# Fitting a nanobody to a helical surface of a STAS/SEC14 domain

How can a binder cover exposed leucine, isoleucine and valine side chains while satisfying the polar groups beside them? That is the problem posed by this mostly helical site on a STAS/SEC14 domain-containing protein from Alteromonadales. The structures and binding outcomes here are all computed, with no affinity measurements behind them.

Target: MNAHGDFSLLWDGDLLIVKTFGPFNEIGLKITISKIRESILRKDLKSWRKMEVWDEETLGSPDVVSTGEAVAKWYKDNGCYASAIIVCNSLQEQLVDNIISNNTKSFRNQEAAMNWLNLQNT

Starting nanobody: QVQLQESGGGSVQPGGSLTLSCAASGYTDDRIISGWFRQAPGKENEGVAAISISRGSTTYADSVKGRFTISRDNAKDTVYLRMNSLKPEDTAIYYCASIFRDRVTGKLYLYWGQGTQVTVSS

Co-folded model of the target and the binder:
């Protein structure tokens, strides 16, 4: 089975920006998770925040869909204090709202996400 | 293995109604979120509606708000999409998607149905 799904990563200071291009299958999600974790470990920040930008075909992000609570714990243990996920549709919104809570919130536009992220503390 | 079986598709006149069903069967872990996507010829896949299985909360794409209703019958392990006031632009293959949580590992995984055709034309 071939991997499906694509992504890009960019660090802007302490902000990790992940853009996803769906649809993902399980293999594609696992590869994506592995590469994001490698980038986080290589960056080696004690405290950082994340923004995910989903396209219309992303059924979930690697961080939301894969192992839910375990993935969120890994990010927290490795310094993530806030995560904003920008969604395009109602299924994506439900995925975020029902799987990840605490320091993660969904948004319909990038400006609102950045405003919220700027208000969060470590 | 989990299987998602869509049914209820068909052809209707503009203004007509259809109800789609998505029944889950096989070895079923915790079904946590279910929703509907659609793909029209020459167009990208679009998320239509989603429902939290445990909480019952719903979300909808703007293009179907007020016309479509997603609901669940947890006793039958089935999710429904009631489609009213159908328009030619609603013509598409409709896919059920569900996210399950493995009860032992907590891992989340996604299953898709095979699709059911909805055609709205005079």
């Amino acid at each position: 089975m071939n991997a499906h799904g694509d992504f890009s990563l960019l660090w802007d200071g302490d902000l990790l920006i992940v853009k996803t291009f769906g649809p993902f299958n399980e293999i594609g999600l696992k590869i994506t998770i592995s590469k994001i974790r490698e980038s986080i470990l290589r960056k080696d920040l004690k405290s950082w925040r994340k923004m995910e930008v989903w396209d219309e075909e992303t059924l979930g992000s690697p961080d939301v869909v894969s192992t839910g609570e375990a993935v969120a714990k890994w990010y927290k243990d490795n310094g993530c204090y806030a995560s904003a996920i920008i969604v395009c549709n109602s299924l994506q919104e439900q995925l975020v709202d029902n799987i990840i809570s605490n320091n993660t919130k969904s948004f319909r536009n990038q400006e609102a996400a950045m405003n919220w992220l700027n208000l969060q503390n470590t | 293995q989990v299987q998602l079986q869509e049914s209820g598709g068909g052809s209707v006149q503009p203004g007509g109604s259809l109800t789609l069903s998505c029944a889950a069967s096989g070895y079923t872990d915790d079904r946590i979120i279910s929703g509907w996507f659609r793909q029209a010829p020459g167009k990208e896949n679009e998320g239509v509606a989603a429902i939290s299985i445990s909480r019952g909360s719903t979300t909808y794409a703007d293009s179907v708000k007020g016309r479509f209703t997603i609901s669940r019958d947890n006793a039958k392990d089935t999710v429904y999409l009631r489609m009213n006031s159908l328009k030619p632009e609603d013509t598409a293959i409709y896919y059920c998607a569900s996210i399950f949580r493995d009860r032992v590992t907590g891992k989340l995984y996604l299953y898709w149905g095979q699709g059911t055709q909805v055609t709205v034309s005079s």

Numbering is sequential along each chain, and all mutations are in the nanobody. Each mutant is made from, and compared with, the working design, the best so far. Initially this is the starting nanobody, which has no reliably modelled binding position.

## Val35, Leu97 and Ala108

Q: What happens with valine in place of Gly35, leucine in place of Ala97 and alanine in place of Leu108?

A: Predicted affinity is lower. CDR1 gains bulk and CDR3 redistributes it, but neither design docks reliably, so contacts cannot explain the drop.

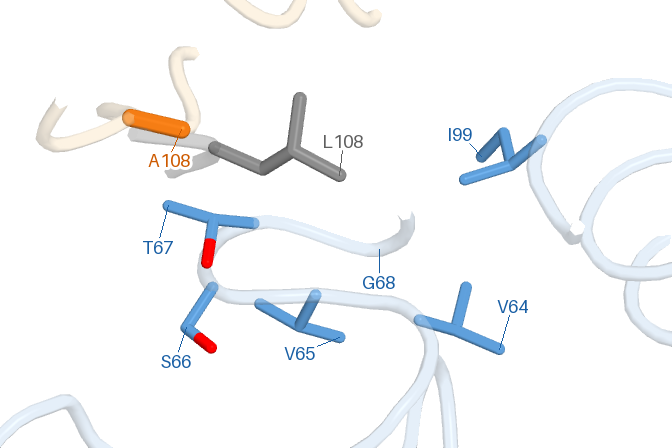
Alanine in place of Leu108 near target Val65 and Ser66, with old side chains gray, new ones orange and target residues blue. Only one of the repeated predictions is pictured each time, with dashes for its possible hydrogen bonds; the text follows the consensus of the predictions, so the two can differ.

## Trp32, Pro50 and Tyr108

Q: How about tryptophan in place of Ile32, proline in place of Ala50 and tyrosine in place of Leu108?

A: Predicted binding is weaker. With aromatics in CDR1 and CDR3 and a rigid proline in CDR2, the placement stays uncertain and the cause unclear.

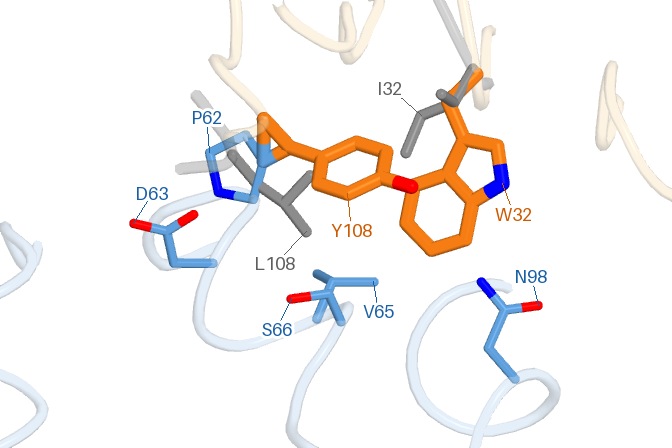
Trp32 and Tyr108 with target Val65 and Asn98, the old binder overlaid on the new pose.

## Thr52, Tyr107 and Asp108

Q: What comes of threonine in place of Ser52, tyrosine in place of Lys107 and aspartate in place of Leu108?

A: The mutant is inferior by the score. CDR3 becomes more negative, but there is still no dependable interface to interpret.

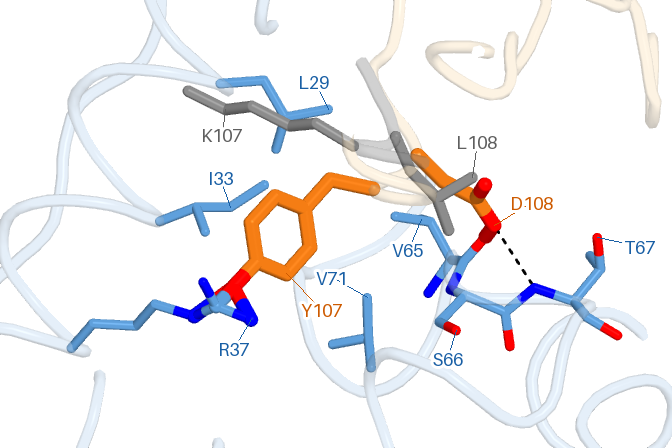
Tyr107 and Asp108 with target Val65 and Ser66, the old binder overlaid on the new pose.

## Gln55

Q: What does glutamine in place of Arg55 do?

A: Predicted affinity increases, and this becomes the working design. A credible complex appears, with Gln55 of CDR2 resting against target Asn98. The shorter, neutral side chain may fit beside that amide more easily than arginine's broad guanidinium group.

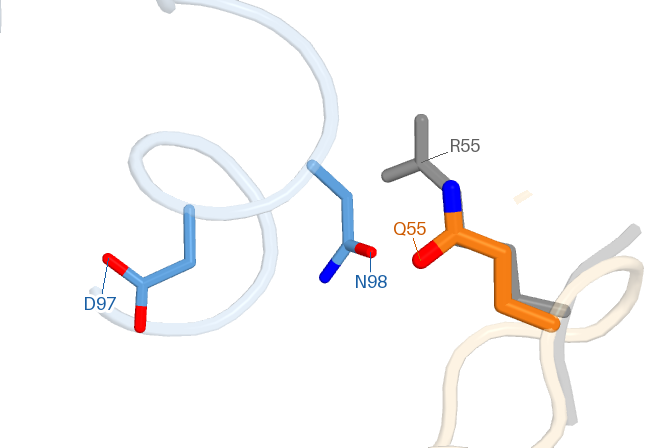
Glutamine in place of Arg55 beside target Asp97 and Asn98.

## Glu32, Val54, Lys55 and Thr57

Q: What follows from glutamate in place of Ile32, valine in place of Ser54, lysine in place of Gln55 and threonine in place of Ser57?

A: Predicted binding is greatly reduced, and the docking becomes unreliable. Ile32 lies against target Ile99 in the working design, a greasy setting that may penalize a charge. Ser57's backbone hydrogen bond to target Gln94 could also suffer.

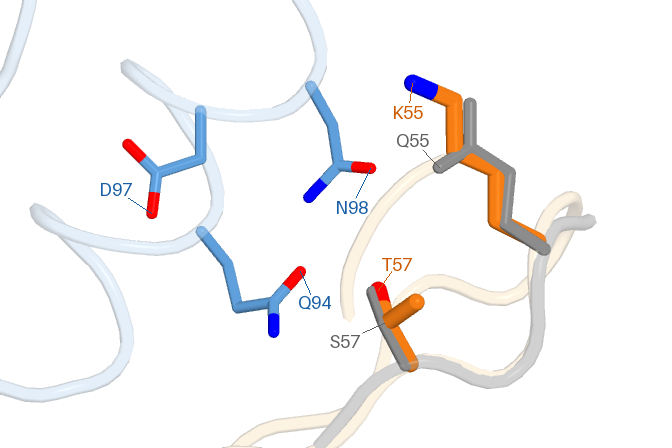
Lys55 and Thr57 overlaid on the earlier pose, near target Gln94 and Asn98.

## Leu33, Gly52 and Asp101

Q: What about leucine in place of Ile33, glycine in place of Ser52 and aspartate in place of Arg101?

A: Predicted affinity is much lower, with no settled placement. Ile33 nestles against target Gln94, Leu95 and Ile99, where branching may matter. Aspartate also puts a negative charge where Arg101 grazes target Glu69.

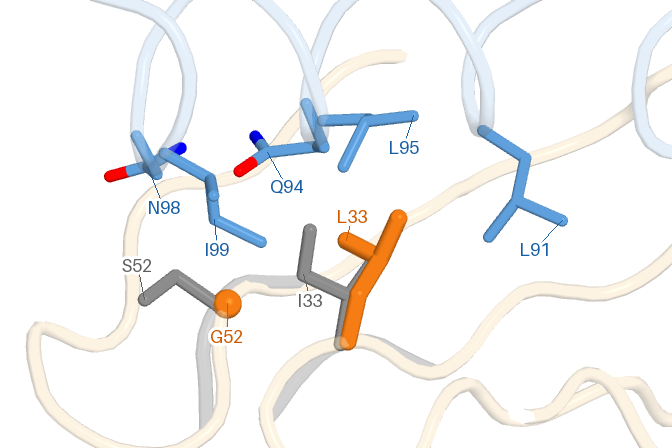
Leu33 and Gly52 overlaid on the earlier pose, near target Leu95 and Asn98.

## Gly34, Phe35 and Ile59

Q: What results from glycine in place of Ser34, phenylalanine in place of Gly35 and isoleucine in place of Thr59?

A: Predicted binding is far weaker and the docking doubtful. Isoleucine cannot copy Thr59's hydrogen bond to the backbone of target Ser90 and is bulkier, while phenylalanine may crowd the region near target Leu91.

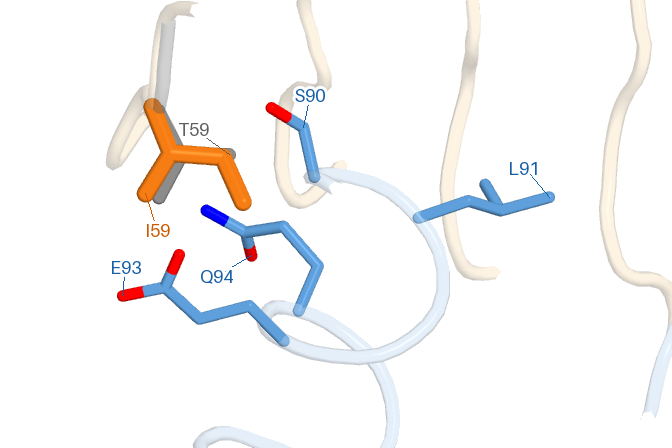
Ile59 overlaid on the earlier pose, near target Ser90, Glu93 and Gln94.

## Leu51, Leu58, Ile108 and Phe109

Q: What happens with leucine in place of both Ile51 and Thr58, isoleucine in place of Leu108 and phenylalanine in place of Tyr109?

A: Predicted affinity decreases sharply, leaving no trustworthy complex. Leu108, the only one of the four with substantial contacts, meets target Ile99 and pairs backbones with target Ser66. Branching nearer the backbone might disturb this.

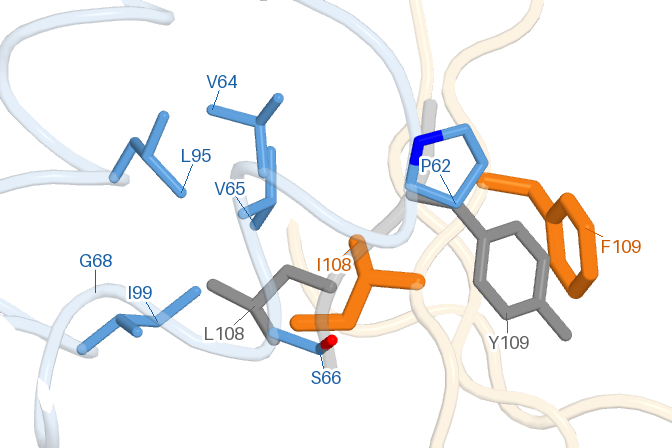
Ile108 and Phe109 near target Val65, Ser66 and Ile99.

## Asp34, Val50, Ser101 and Phe110

Q: How about aspartate in place of Ser34, valine in place of Ala50, serine in place of Arg101 and phenylalanine in place of Leu110?

A: The mutant is far inferior by the score, and its position is uncertain. Ala50 sits against target Ser90 and Gln94, perhaps with no room for valine. Aspartate also brings charge near hydrophobic target Leu91.

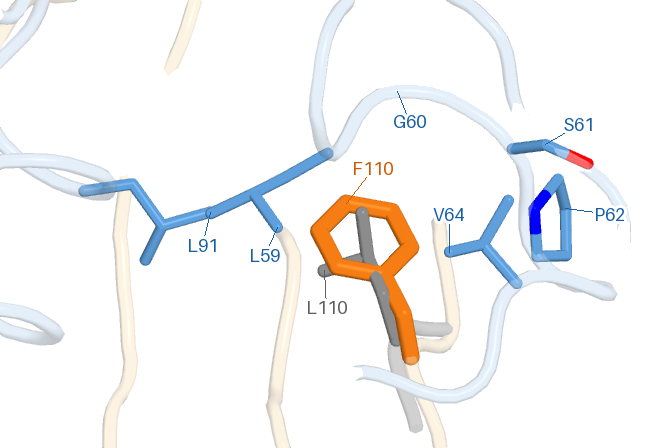
Phe110 overlaid on the earlier pose, near target Leu59, Pro62 and Leu91.

## Leu33, Arg55, Arg107 and Ile108

Q: What comes of leucine in place of Ile33, arginine in place of both Gln55 and Lys107, and isoleucine in place of Leu108?

A: Predicted binding is much weaker, without a reliable fit. Restoring Arg55 undoes the earlier gain, and two side chains touching target Ile99 change shape, so several causes are plausible.

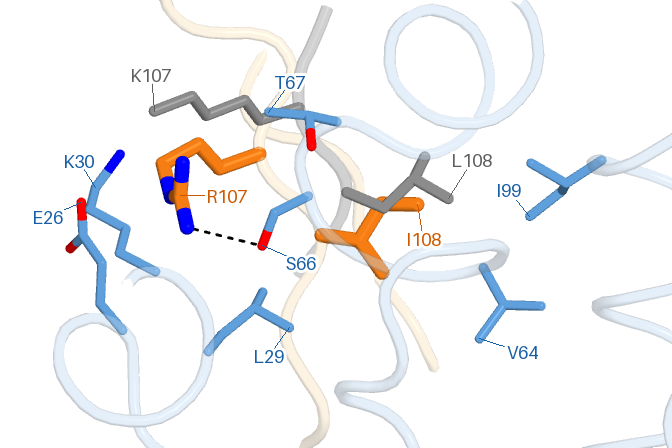
Arg107 and Ile108 near target Ser66 and Ile99.

## Leu34, Arg51 and His108

Q: What about leucine in place of Ser34, arginine in place of Ile51 and histidine in place of Leu108?

A: Predicted affinity is far lower and the placement unresolved. Polar histidine may be a poorer partner than leucine for target Ile99. The other two positions make only glancing contacts, which explain little.

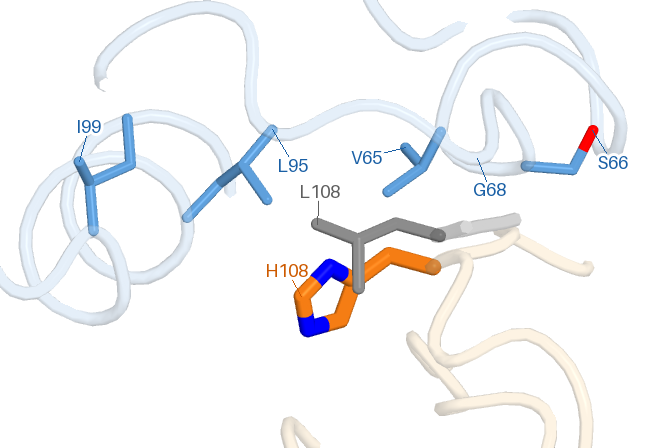
His108 near target Val65, Ser66 and Ile99.

## Arg33, Ser35, Lys101 and Asn109

Q: What follows from arginine in place of Ile33, serine in place of Gly35, lysine in place of Arg101 and asparagine in place of Tyr109?

A: Predicted binding is strongly reduced, and no clear docking remains. Burying arginine against target Leu95 and Ile99 is a likely cost, though it is not tested alone.

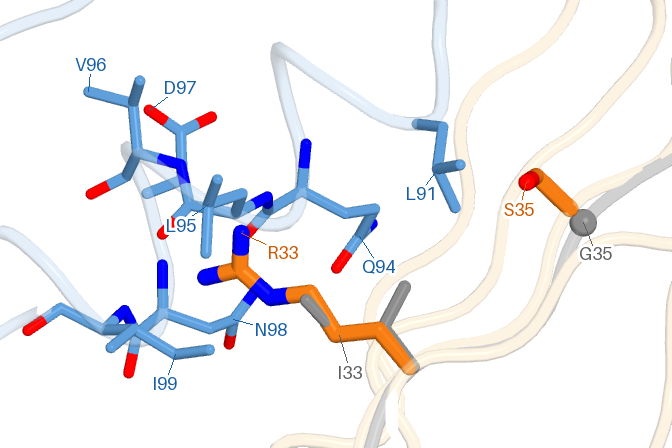
Arg33 and Ser35 overlaid on the earlier pose, near target Leu91, Leu95 and Ile99.

## Phe99

Q: What does phenylalanine in place of Ile99 do?

A: Predicted affinity decreases, and the complex becomes uncertain. The nanobody's Ile99, in CDR3, fits against target Leu91 and Leu95. Both side chains are hydrophobic, so this single mutation suggests the ring's size or shape is at fault.

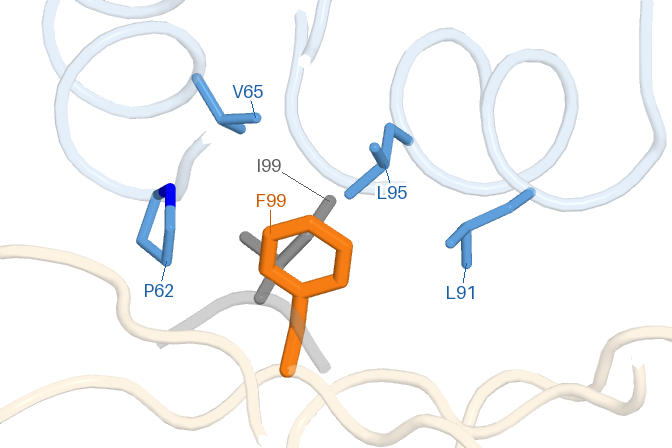
Phenylalanine in place of Ile99 near target Leu91 and Leu95.

## Phe34, Phe35, Tyr59 and Ile110

Q: What results from phenylalanine in place of both Ser34 and Gly35, tyrosine in place of Thr59 and isoleucine in place of Leu110?

A: Predicted binding is far weaker, with no convincing placement. Three small residues near target Ser90, Leu91 and Gln94 become aromatic, probably overfilling the space.

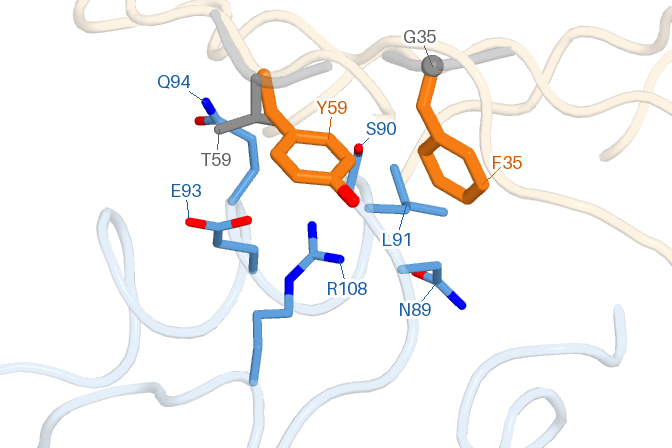
Phe35 and Tyr59 overlaid on the earlier pose, near target Ser90, Leu91 and Gln94.

## Met51, Gly59 and Ala109

Q: What happens with methionine in place of Ile51, glycine in place of Thr59 and alanine in place of Tyr109?

A: Predicted affinity is much higher, making this the working design. Position 59 gives up its packing against target Glu93 and Gln94, and now hydrogen-bonds to target Ser90 through its own backbone. The nanobody's Tyr60 gains a similar bond, and its Ile33 reaches target Leu91. Meanwhile, Ala50's packing and Ser57's backbone bond with target Gln94 are lost.

Removing the threonine side chain may let the strand settle closer, consistent with the setbacks in mutants carrying larger residues there. Met51 and Ala109 still only brush target Gln94 and Val65, respectively, but may share the credit.

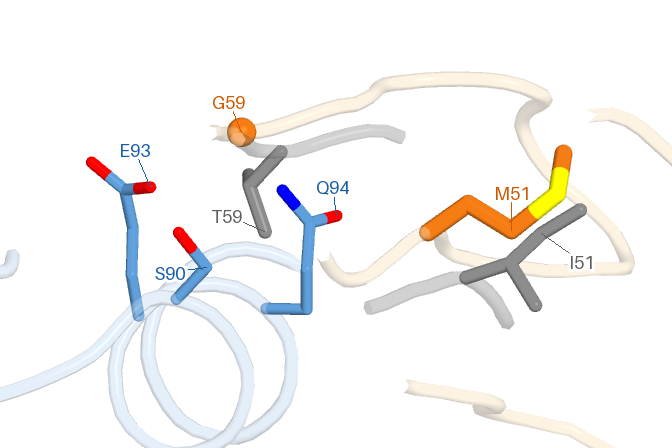
Met51 and Gly59 near target Ser90, Glu93 and Gln94.

## Leu32, Ala52, His57 and Val110

Q: How about leucine in place of Ile32, alanine in place of Ser52, histidine in place of Ser57 and valine in place of Leu110?

A: Predicted binding is greatly reduced and the docking unreliable. In the working design, Ser57 hydrogen-bonds to target Gln94 and Asn98, while Ser52 bonds to the former through its backbone and rests against the latter. Histidine may disrupt this network, and Val110 may fall short of target Val65.

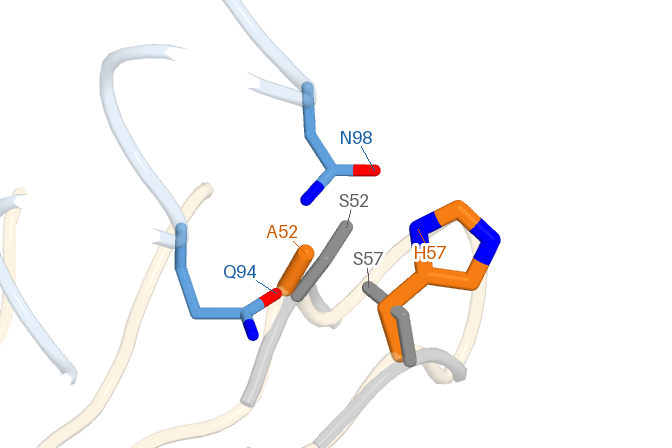
Ala52 and His57 overlaid on the earlier pose, near target Gln94 and Asn98.

## His51, Leu57 and Trp108

Q: What comes of histidine in place of Met51, leucine in place of Ser57 and tryptophan in place of Leu108?

A: Predicted affinity decreases steeply, with no dependable complex. Leucine lacks Ser57's hydroxyl for the target's amides, and tryptophan may be too large where Leu108 now meets target Val65 and Glu69.

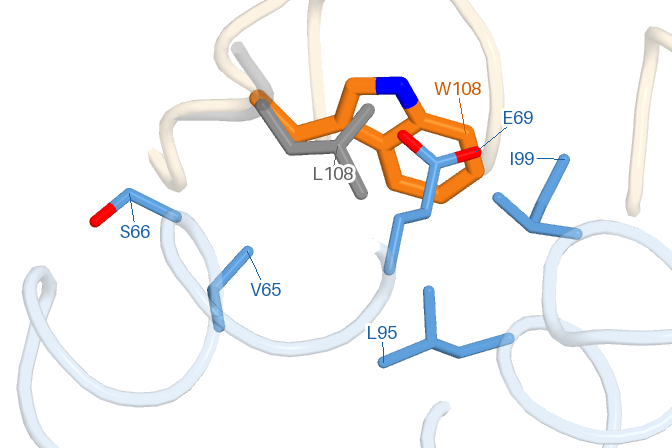
Trp108 overlaid on the earlier pose, near target Val65 and Glu69.

## Asp28, Ser29, Val32 and Lys55

Q: What about aspartate in place of Thr28, serine in place of Asp29, valine in place of Ile32 and lysine in place of Gln55?

A: Predicted binding is improved, and the mutations are kept. Val32 still meets target Ile99, Lys55 still meets target Asn98, and positions 28 and 29 make no lasting contact, so the contacts do not explain the gain. Lysine, earlier part of a losing combination, is evidently tolerated here.

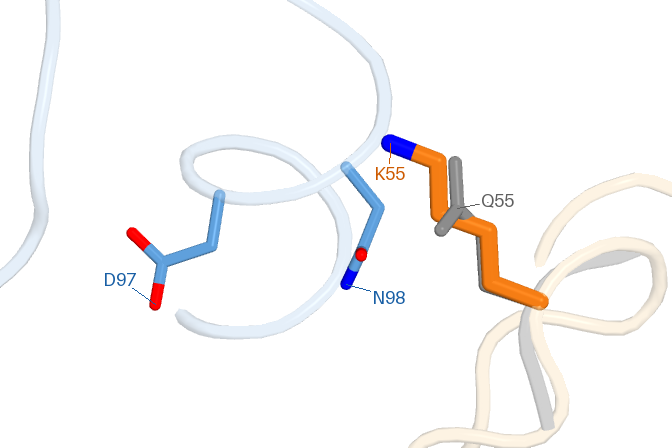
Lysine in place of Gln55 beside target Asp97 and Asn98.

## What this target wants

That last mutant is the best overall, with a confidently modelled interface and far stronger predicted binding than the start. It carries Asp28, Ser29, Val32, Met51, Lys55, Gly59 and Ala109.

Final nanobody: QVQLQESGGGSVQPGGSLTLSCAASGYDSDRVISGWFRQAPGKENEGVAAMSISKGSTGYADSVKGRFTISRDNAKDTVYLRMNSLKPEDTAIYYCASIFRDRVTGKLALYWGQGTQVTVSS

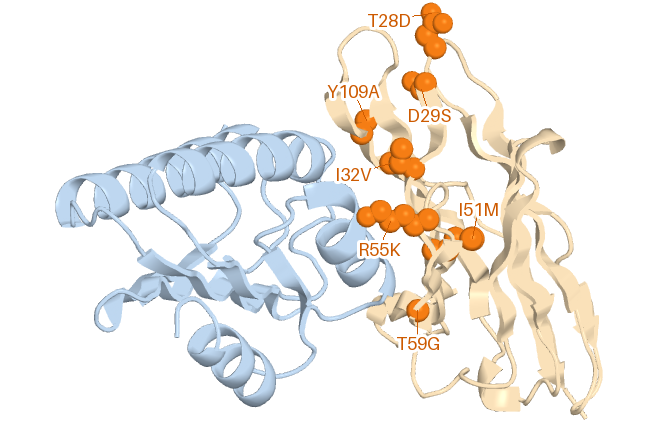
The final complex, with the target pale blue, the nanobody pale orange and side chains that differ from the start as orange spheres.

The predictions favor aliphatic side chains over the target's hydrophobic patch. The nanobody's Val32, Ile33, Ile99, Leu108 and Leu110 together cover target Val65, Leu91, Leu95 and Ile99, with framework Phe37 also meeting target Leu91.

Along the polar edge, they favor small CDR2 residues. Ala50 fits against target Ser90 and Leu91, Ser52 and Ser57 engage target Gln94 and Asn98, and the backbones of Gly59 and Tyr60 bond to target Ser90. Position 55 accepts glutamine or lysine, and Arg101 forms a salt bridge with target Glu69.

The predictions disfavor arginine at nanobody position 55 and phenylalanine at 99. More tentatively, since these mutations come only in groups, they argue against charge at 32 or 33, bulk at 34, 35, 50, 57 or 59, and replacing Leu108.